The target was a Splicing factor Cactin C-terminal domain-containing protein, possibly a single domain of it: MGELEKEEEMIKGESKKGMGENEEKFNEEVNLDKKYAWNNKYKPRKPKYFNRVHTGYEWNKYNQTHYDHDNPPPKTVQGYKFNIFYPDLIDKSKAPGFKIQKTDNPDVCILRFVAGPPYEDIAFKIVNREWEHSHKKGFKCTFERGIFHLWVNFKRMRYRR

The starting binder was a 124-residue nanobody: QVQLVESGGGLVQAGGSLRLSCAASGFIFYVFLMAWFRRAPGKEREFVAAILLLTGRTFYTDSVKGRFTISRDHAKNTVSLQMNSLRPEDTAVYYCAASELYRPSTKPEEYDYWGQGTRVTVSA

Structure prediction before any mutation:
């Protein structure tokens, strides 16, 4: 009862921050094998989350030739904001982390979040592009009050011929 | 494919200093963690120091705290280990390691890429 109430308040807090003009909820979760070294000591559970994806138009030379303002190109994914809730993490001295796993599709990778007991790993299918690492360009990687934030924007693709 | 090349090993007297360097090259976009491990003769590799590349946070094994400093040179994709106040028990082959994991780790099996190693000998 108290655990559900705590998580609901976290979700409400994140949802009250609103959505940007080109943002929407992101729920492309993938299934994982559920084998953890600590299974005998703690019952595993999946963390809750409230994630966002940011999209926009990419006006490269090809798209400028084939599209215009009235008939724009398809939107592309430009970044993600992951907010993963770990209020009951046993060892709070070790912040949650993540790992990229490659897939057979070179345009997609798996972003896997790891924290430790009592939480299962949780993973998402994301666009496989190089990340912008500068805080000034929107990168954030923090663990505060039980919420792990990983906010990334992709580096702009460059055409040079 | 990530390649790691260590340099800076050598012979030094107790109380002296050495600076090890590790240059990373290849497909390094998802390298988020780099570390130094060492192996003394007849022993398994043991963790020395690591750095999380996105934030610059560092962590060390207890026996080297205050004496060793891990740092990064973002412009050159290089991680260094400054080793001060060296002791004979620091004698080992030092290995650079890298991982696509963004999380503190002292476990060798969580590192995906390894260098060839550089020998450090500290004489009495």
């Amino acid at each position: 009862m108290g655990e559900l109430e705590k998580e609901e308040e976290m979700i409400k807090g994140e949802s009250k921050k609103g959505m940007g003009e080109n943002e929407e909820k992101f729920n492309e979760e993938v299934n994982l094998d559920k084998k953890y070294a600590w299974n005998n000591k703690y019952k595993p559970r999946k963390p809750k989350y409230f994630n966002r994806v940011h999209t926009g138009y990419e006006w490269n030379k090809y798209n400028q030739t084939h599209y215009d303002h009235d008939n724009p190109p398809p939107k592309t994914v430009q970044g993600y904001k992951f907010n993963i809730f770990y209020p009951d993490l046993i060892d709070k001295s070790k912040a949650p982390g993540f790992k990229i796993q490659k897939t057979d599709n070179p345009d997609v990778c798996i972003l896997r979040f790891v924290a430790g007991p009592p939480y299962e790993d949780i993973a998402f299918k994301i666009v496989n592009r190089e990340w912008e690492h500068s805080h000034k360009k929107g990168f954030k990687c923090t663990f505060e009050r039980g919420i792990f934030h990983l906010w990334v924007n992709f580096k702009r693709m460059r055409y040079r011929r | 494919q990530v390649q790691l090349v260590e340099s800076g090993g050598g012979l030094v007297q107790a109380g002296g200093s050495l600076r090890l360097s590790c240059a990373a090259s290849g497909f390094i976009f998802y390298v988020f963690l780099m570390a130094w491990f060492r192996r003394a003769p007849g022993k398994e590799r043991e963790f020395v120091a690591a750095i999380l590349l996105l934030t610059g946070r560092t962590f060390y094994t207890d026996s080297v705290k205050g004496r060793f400093t891990i740092s990064r040179d973002h412009a050159k994709n290089t991680v260094s280990l400054q080793m001060n106040s060296l002791r004979p028990e620091d004698t080992a082959v030092y290995y650079c390691a890298a991982s696509e994991l963004y999380r503190p780790s002292t476990k060798p099996e969580e590192y995906d890429y390894w260098g060839q190693g550089t020998r450090v000998t500290v004489s009495a």

The site combined target strand residues, notably Phe98, Lys99, Ile100 and Cys141, with loops carrying Asn128, Trp131, His133 and Phe139. The binder reached it through its three binding loops, CDR1, CDR2 and CDR3. Numbering runs sequentially along each chain, with no antibody scheme.

All structures, and all verdicts on binding, were computed rather than measured. Each step made replacements in the parent sequence, meaning the best design up to that point.

## Step 1: F32N

The binder with F32N was predicted to bind far less avidly than the parent sequence. In CDR1, Phe32 had rested against target Phe98, Ile100 and Trp131, whereas the variant could not be placed reliably. A small polar amide probably could not cover this hydrophobic patch.

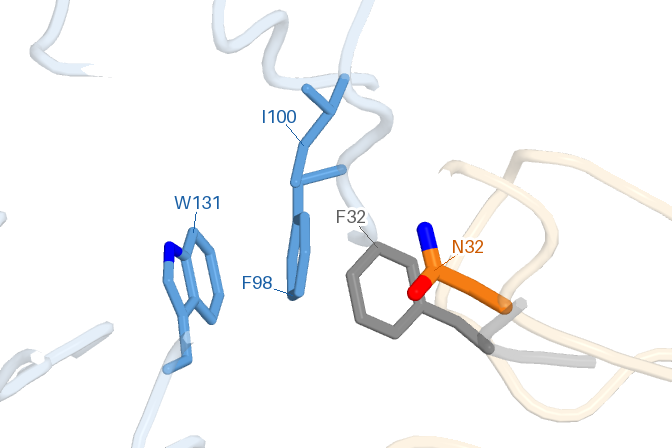
F32N, with the old side chain in gray, the new one in orange and target Phe98, Ile100 and Trp131 in blue. Dashes in these pictures mark polar contacts in a single prediction; the text counts only contacts that most of the models share.

## Step 2: F32V+R103N

Swapped into the parent sequence, F32V+R103N severely impaired predicted binding. Besides the ring of binder Phe32, it removed CDR3's Arg103, which had touched target Gly97 and Val114 and hydrogen-bonded to the Ala115 backbone. No dependable complex emerged, and either shorter side chain could have been responsible.

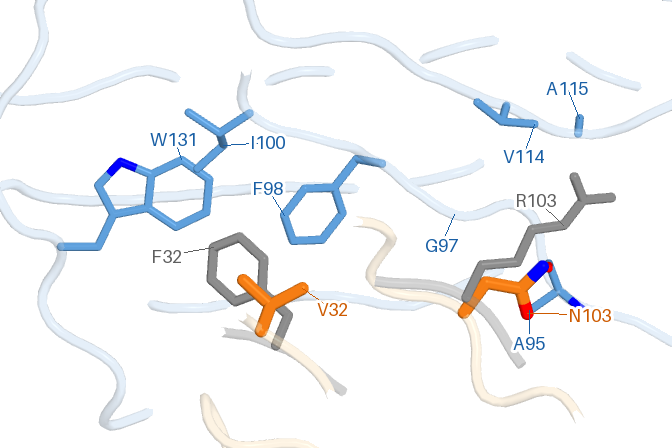
F32V+R103N beside target Gly97, Phe98, Ile100, Val114, Ala115 and Trp131.

## Step 3: R103H

The R103H form was expected to grip the target less tightly. Histidine kept contact with target Gly97, but traded Val114 and Ala115 for Pro96 and a hydrogen bond to the Ala95 backbone. These apparently did not make up for arginine's longer reach.

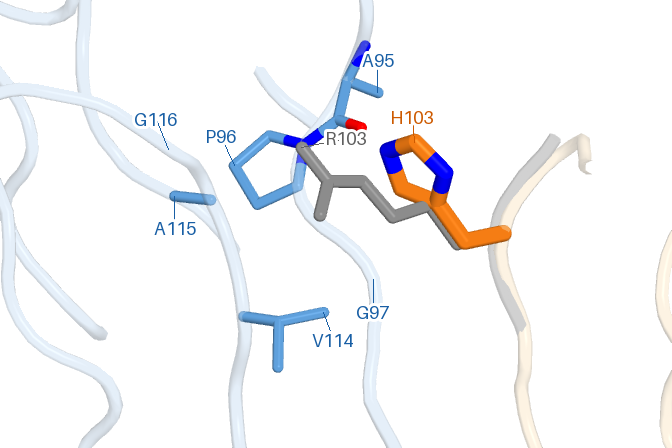
R103H near target Ala95, Pro96, Gly97, Val114 and Ala115.

## Step 4: F29R+E100L

In the predictions, F29R+E100L performed better than the parent sequence, and both replacements were carried forward. In CDR1, Phe29 had leaned on target Glu130; arginine kept that contact, touched Arg129 and hydrogen-bonded to Asn128's side chain and backbone. In CDR3, Glu100 had only grazed the strand, whereas leucine packed against target Lys99. Binder Arg103 lost target Val114. The new hydrogen bonds, the new packing or both may have brought the gain.

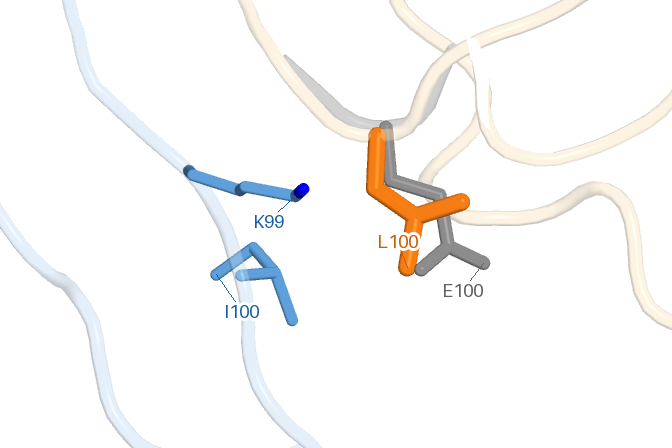
E100L next to target Lys99 and Ile100.

## Step 5: F27H+Y102W

For F27H+Y102W, computed affinity was far lower than for the parent sequence. CDR1's Phe27 had lain against target Lys102, while CDR3's Tyr102 had contacted target Phe98 and Cys141 and made a backbone-to-backbone hydrogen bond with Phe98. With no credible arrangement for the variant, the cause remained unclear.

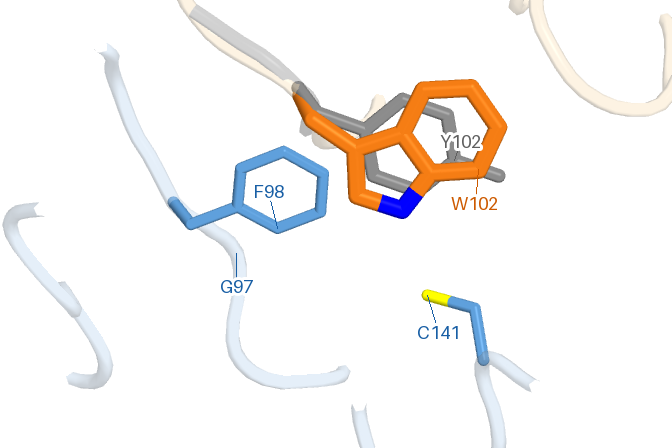
Y102W beside target Gly97, Phe98 and Cys141.

## Step 6: Y30V+D112R

With Y30V+D112R, the binder was expected to bind far less avidly, and its position became uncertain. CDR1's Tyr30 had contacted target Ile100, Cys109 and Trp131 and hydrogen-bonded to Asn128. CDR3's Asp112 had formed a salt bridge with target Lys99. Losing the ring and bringing positive charge toward that lysine were both plausible costs.

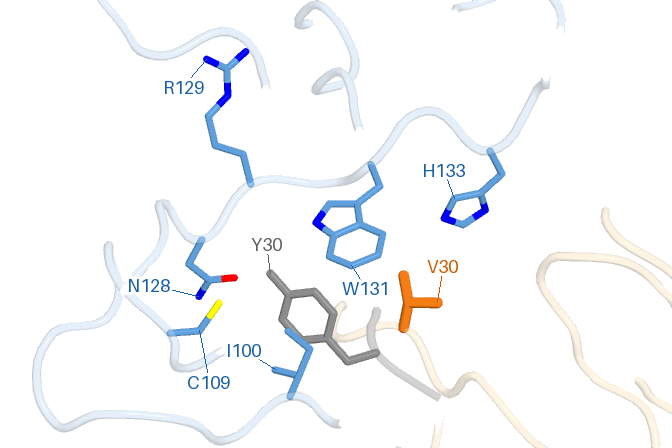
Y30V, laid onto the earlier design's pose, near target Ile100, Cys109, Asn128 and Trp131.

## Step 7: Y30F+F32T

Introducing Y30F+F32T sharply weakened modelled binding and left no trustworthy complex. Binder position 30 lost the hydroxyl able to bond with target Asn128, while position 32 lost its ring. Given step 1, the small, polar threonine might alone have accounted for this, so the hydroxyl's value stayed open.

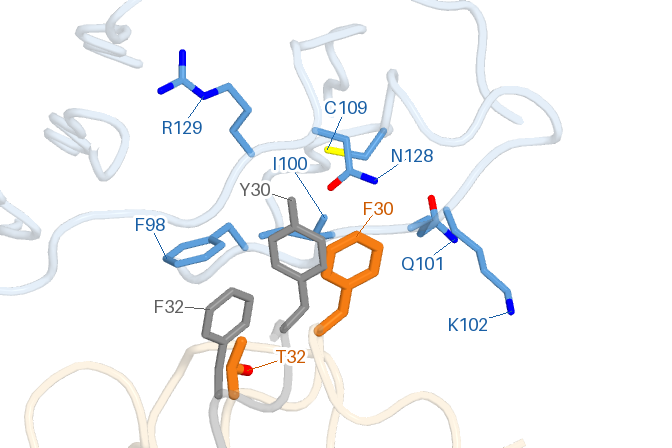
Y30F+F32T with target Phe98, Ile100, Lys102 and Asn128.

## Step 8: Y30M+F32L

The Y30M+F32L form was predicted to hold the target less tightly. Binder Met30 lay against target Lys102, away from tyrosine's former partners, while binder Leu32 kept target Phe98 and Ile100 but exchanged Trp131 for Lys99. Despite gains at Leu54 and Leu101, the binder lost its Arg29 hydrogen bonds and Asp112 salt bridge. Leucine's hydrophobic bulk may explain why the decline was milder than in step 7.

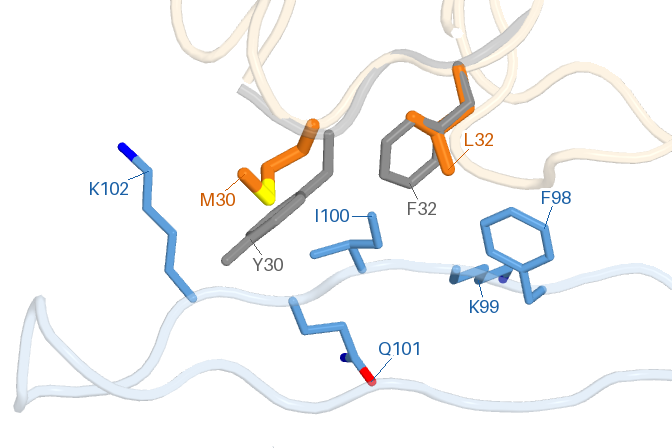
Y30M+F32L, with the old binder laid onto the new pose, beside target Phe98, Lys99, Ile100 and Lys102.

## Step 9: Y102I

Against the target, Y102I was computed to perform far worse than the parent sequence, with no convincing placement. Isoleucine could in principle keep the backbone bond to target Phe98, so the likelier problem was swapping a flat ring for a branched chain against target Phe98 and Cys141.

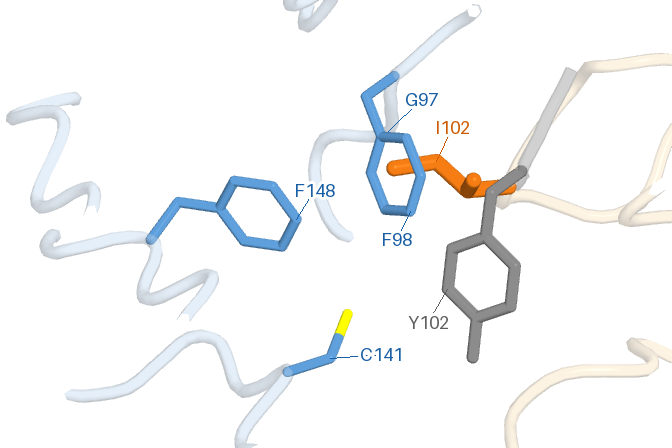
Y102I, laid onto the earlier design's pose, near target Phe98, Cys141 and Phe148.

## Step 10: Y30I

Variant Y30I had much lower predicted affinity than the parent sequence, and no well-defined bound structure. Hydrophobicity alone seemed insufficient at binder position 30: isoleucine lacks both tyrosine's reach across target Ile100, Cys109 and Trp131 and a hydroxyl for Asn128.

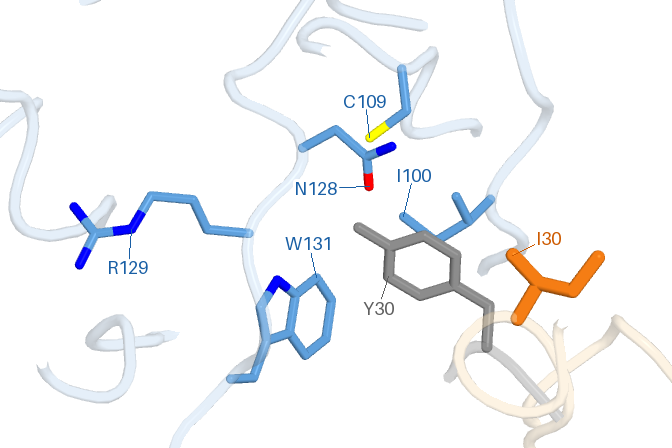
Y30I among target Ile100, Cys109, Asn128 and Trp131.

## Step 11: P104M

Placed in the parent sequence, P104M boosted predicted binding and was kept. Neither residue at this CDR3 position touched the target consistently, although neighbouring Arg103 gained a hydrogen bond to the backbone of target Ala95. Removing proline's backbone constraint may have let the loop settle, but direct contacts offered no explanation.

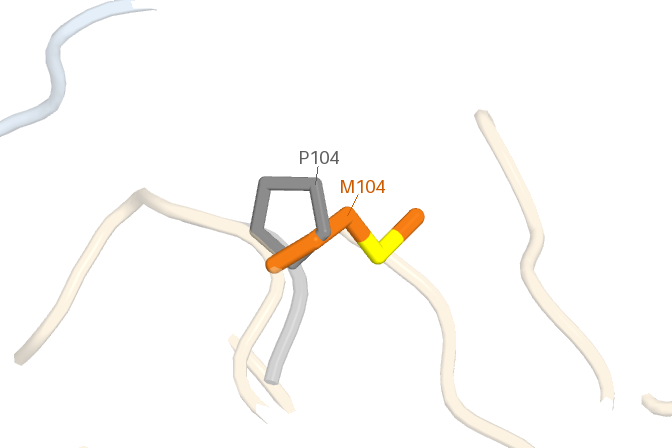
P104M, with no target residue close enough to be drawn.

## Step 12: L101N

The L101N form was expected to grip far less tightly and could not be positioned with confidence. CDR3's Leu101 had packed against target Lys99. Lysine has a long hydrocarbon stem beneath its charge, which probably suited leucine better than polar asparagine.

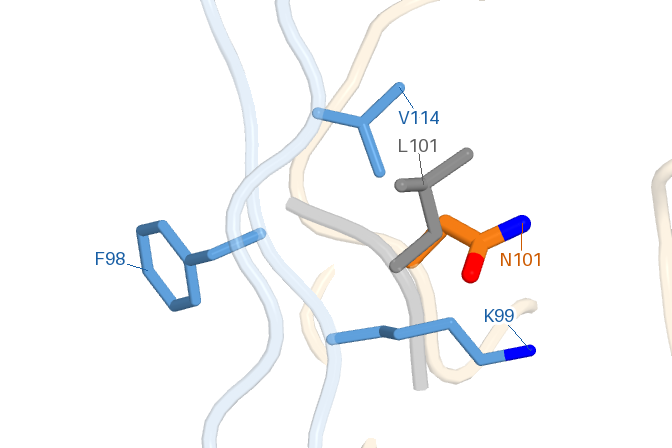
L101N beside target Phe98, Lys99 and Val114.

## Step 13: T55G

As modelled, T55G outperformed the parent sequence and took its place. CDR2's Thr55 had made no lasting contact, but glycine formed a backbone-to-backbone hydrogen bond with target His133, perhaps because it can adopt conformations that threonine cannot. Binder Leu101 gained target Phe98 and Val114, and binder Tyr102 gained target Phe139, although the binder's Tyr30 gave up some contacts.

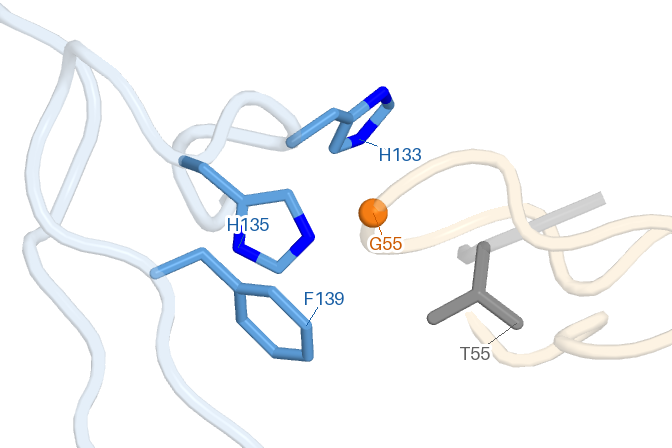
T55G near target His133, His135 and Phe139.

## Step 14: F32W+Y102W

Computed affinity for F32W+Y102W fell far below that of the parent sequence. Binder position 32 exchanged target Ile100 for Trp131, and position 102 exchanged target Phe139 for Phe148. Both still touched target Phe98, but binder Gly55 lost its backbone bond. One or both larger rings may have shifted the binder.

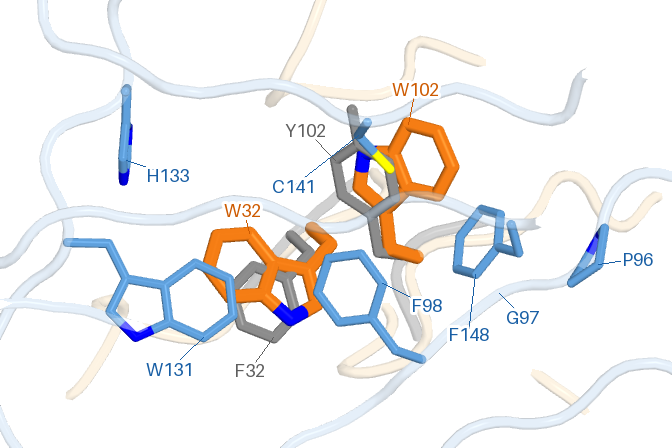
F32W+Y102W among target Phe98, Trp131, His133, Cys141 and Phe148.

## Step 15: L100T+Y102F

The binder with L100T+Y102F was predicted to bind less avidly. Its Leu100 had by then only brushed the target, and threonine added packing and a hydrogen bond to the backbone at target Ile100. Binder Phe102 kept target Phe98 and Cys141 but lost Phe139. Elsewhere in the binder, Tyr30 regained contacts while Leu54 and Gly55 lost some, and the losses apparently weighed more.

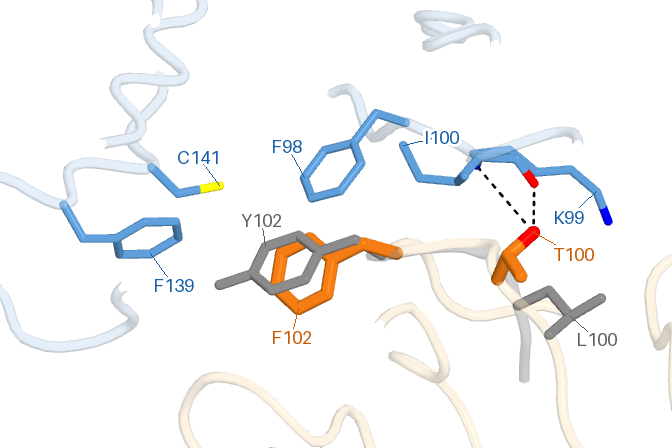
L100T+Y102F with target Phe98, Lys99, Ile100, Phe139 and Cys141.

## Step 16: Y102R

Swapping in Y102R greatly impaired computed binding, leaving no reliable complex. A flexible, charged side chain probably suited the nonpolar surface of target Phe98, Phe139 and Cys141 poorly.

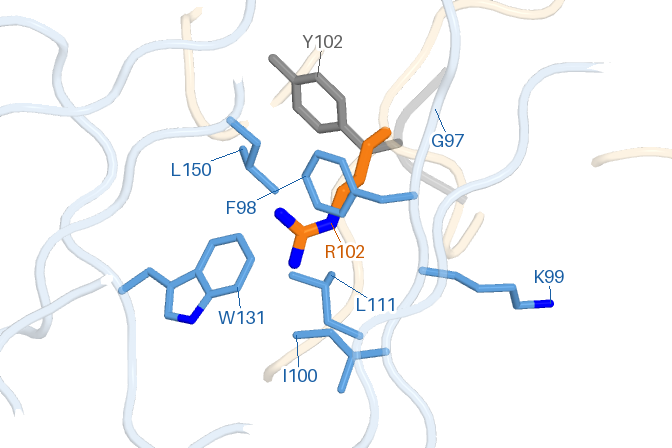
Y102R, laid onto the earlier design's pose, near target Gly97, Phe98, Ile100 and Trp131.

## Step 17: L54M+R103M

The L54M+R103M form was expected to grip less tightly than the parent sequence. In CDR2, Met54 kept target His133 and Phe139 but lost Phe98 and Trp131. Binder Met103 removed a positive charge near target Lys94 and packed against target Pro96 and Gly97. Any relief from repulsion seemed outweighed by lost contacts, including those of binder Gly55 and Leu101, though neither replacement was tested alone.

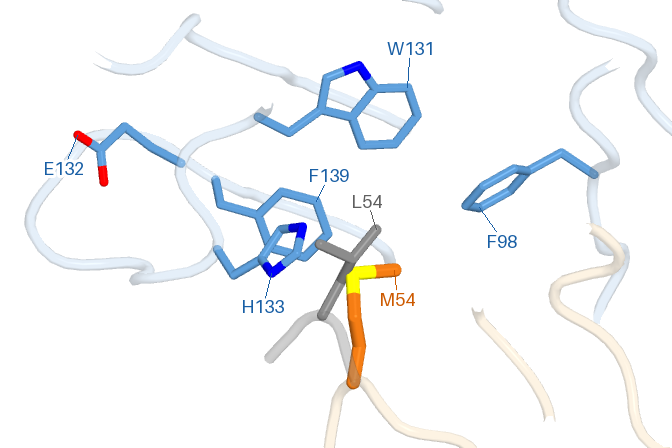
L54M beside target Phe98, Trp131, His133 and Phe139.

## The final design

The best design was that of step 13, carrying F29R+T55G+E100L+P104M, and was predicted with a confident interface to bind far better than the start: QVQLVESGGGLVQAGGSLRLSCAASGFIRYVFLMAWFRRAPGKEREFVAAILLLGGRTFYTDSVKGRFTISRDHAKNTVSLQMNSLRPEDTAVYYCAASLLYRMSTKPEEYDYWGQGTRVTVSA

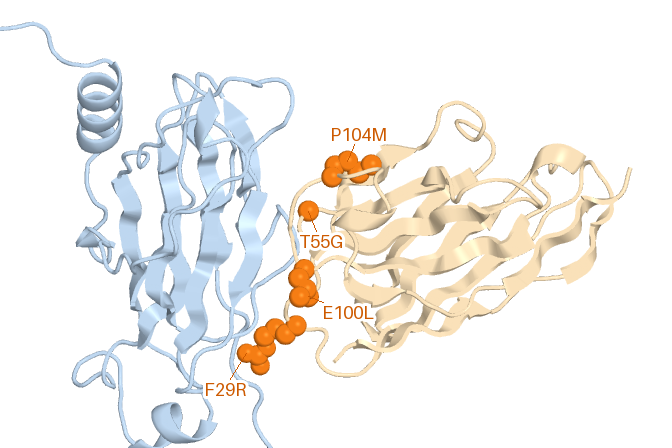
The final complex, with the target in pale blue, the binder in pale orange and side chains that differ from the start as orange spheres.

The predictions favored a close-fitting hydrophobic cover for target Phe98 and its neighbours, supplied by binder Phe32, Leu54, Leu101 and Tyr102, with binder Tyr30 spanning target Ile100 and Asn128. Single replacements supported these choices, except at position 54, and preferred arginine to histidine at binder position 103.

Around that core, they favored glycine at binder position 55 for a backbone bond to target His133, methionine over proline at 104, and, as a pair, hydrogen-bonding arginine at 29 with leucine at 100. They argued against small polar residues at binder positions 32 and 101, isoleucine at 30 or 102, positive charge at 102, and tryptophan at 32 and 102 together.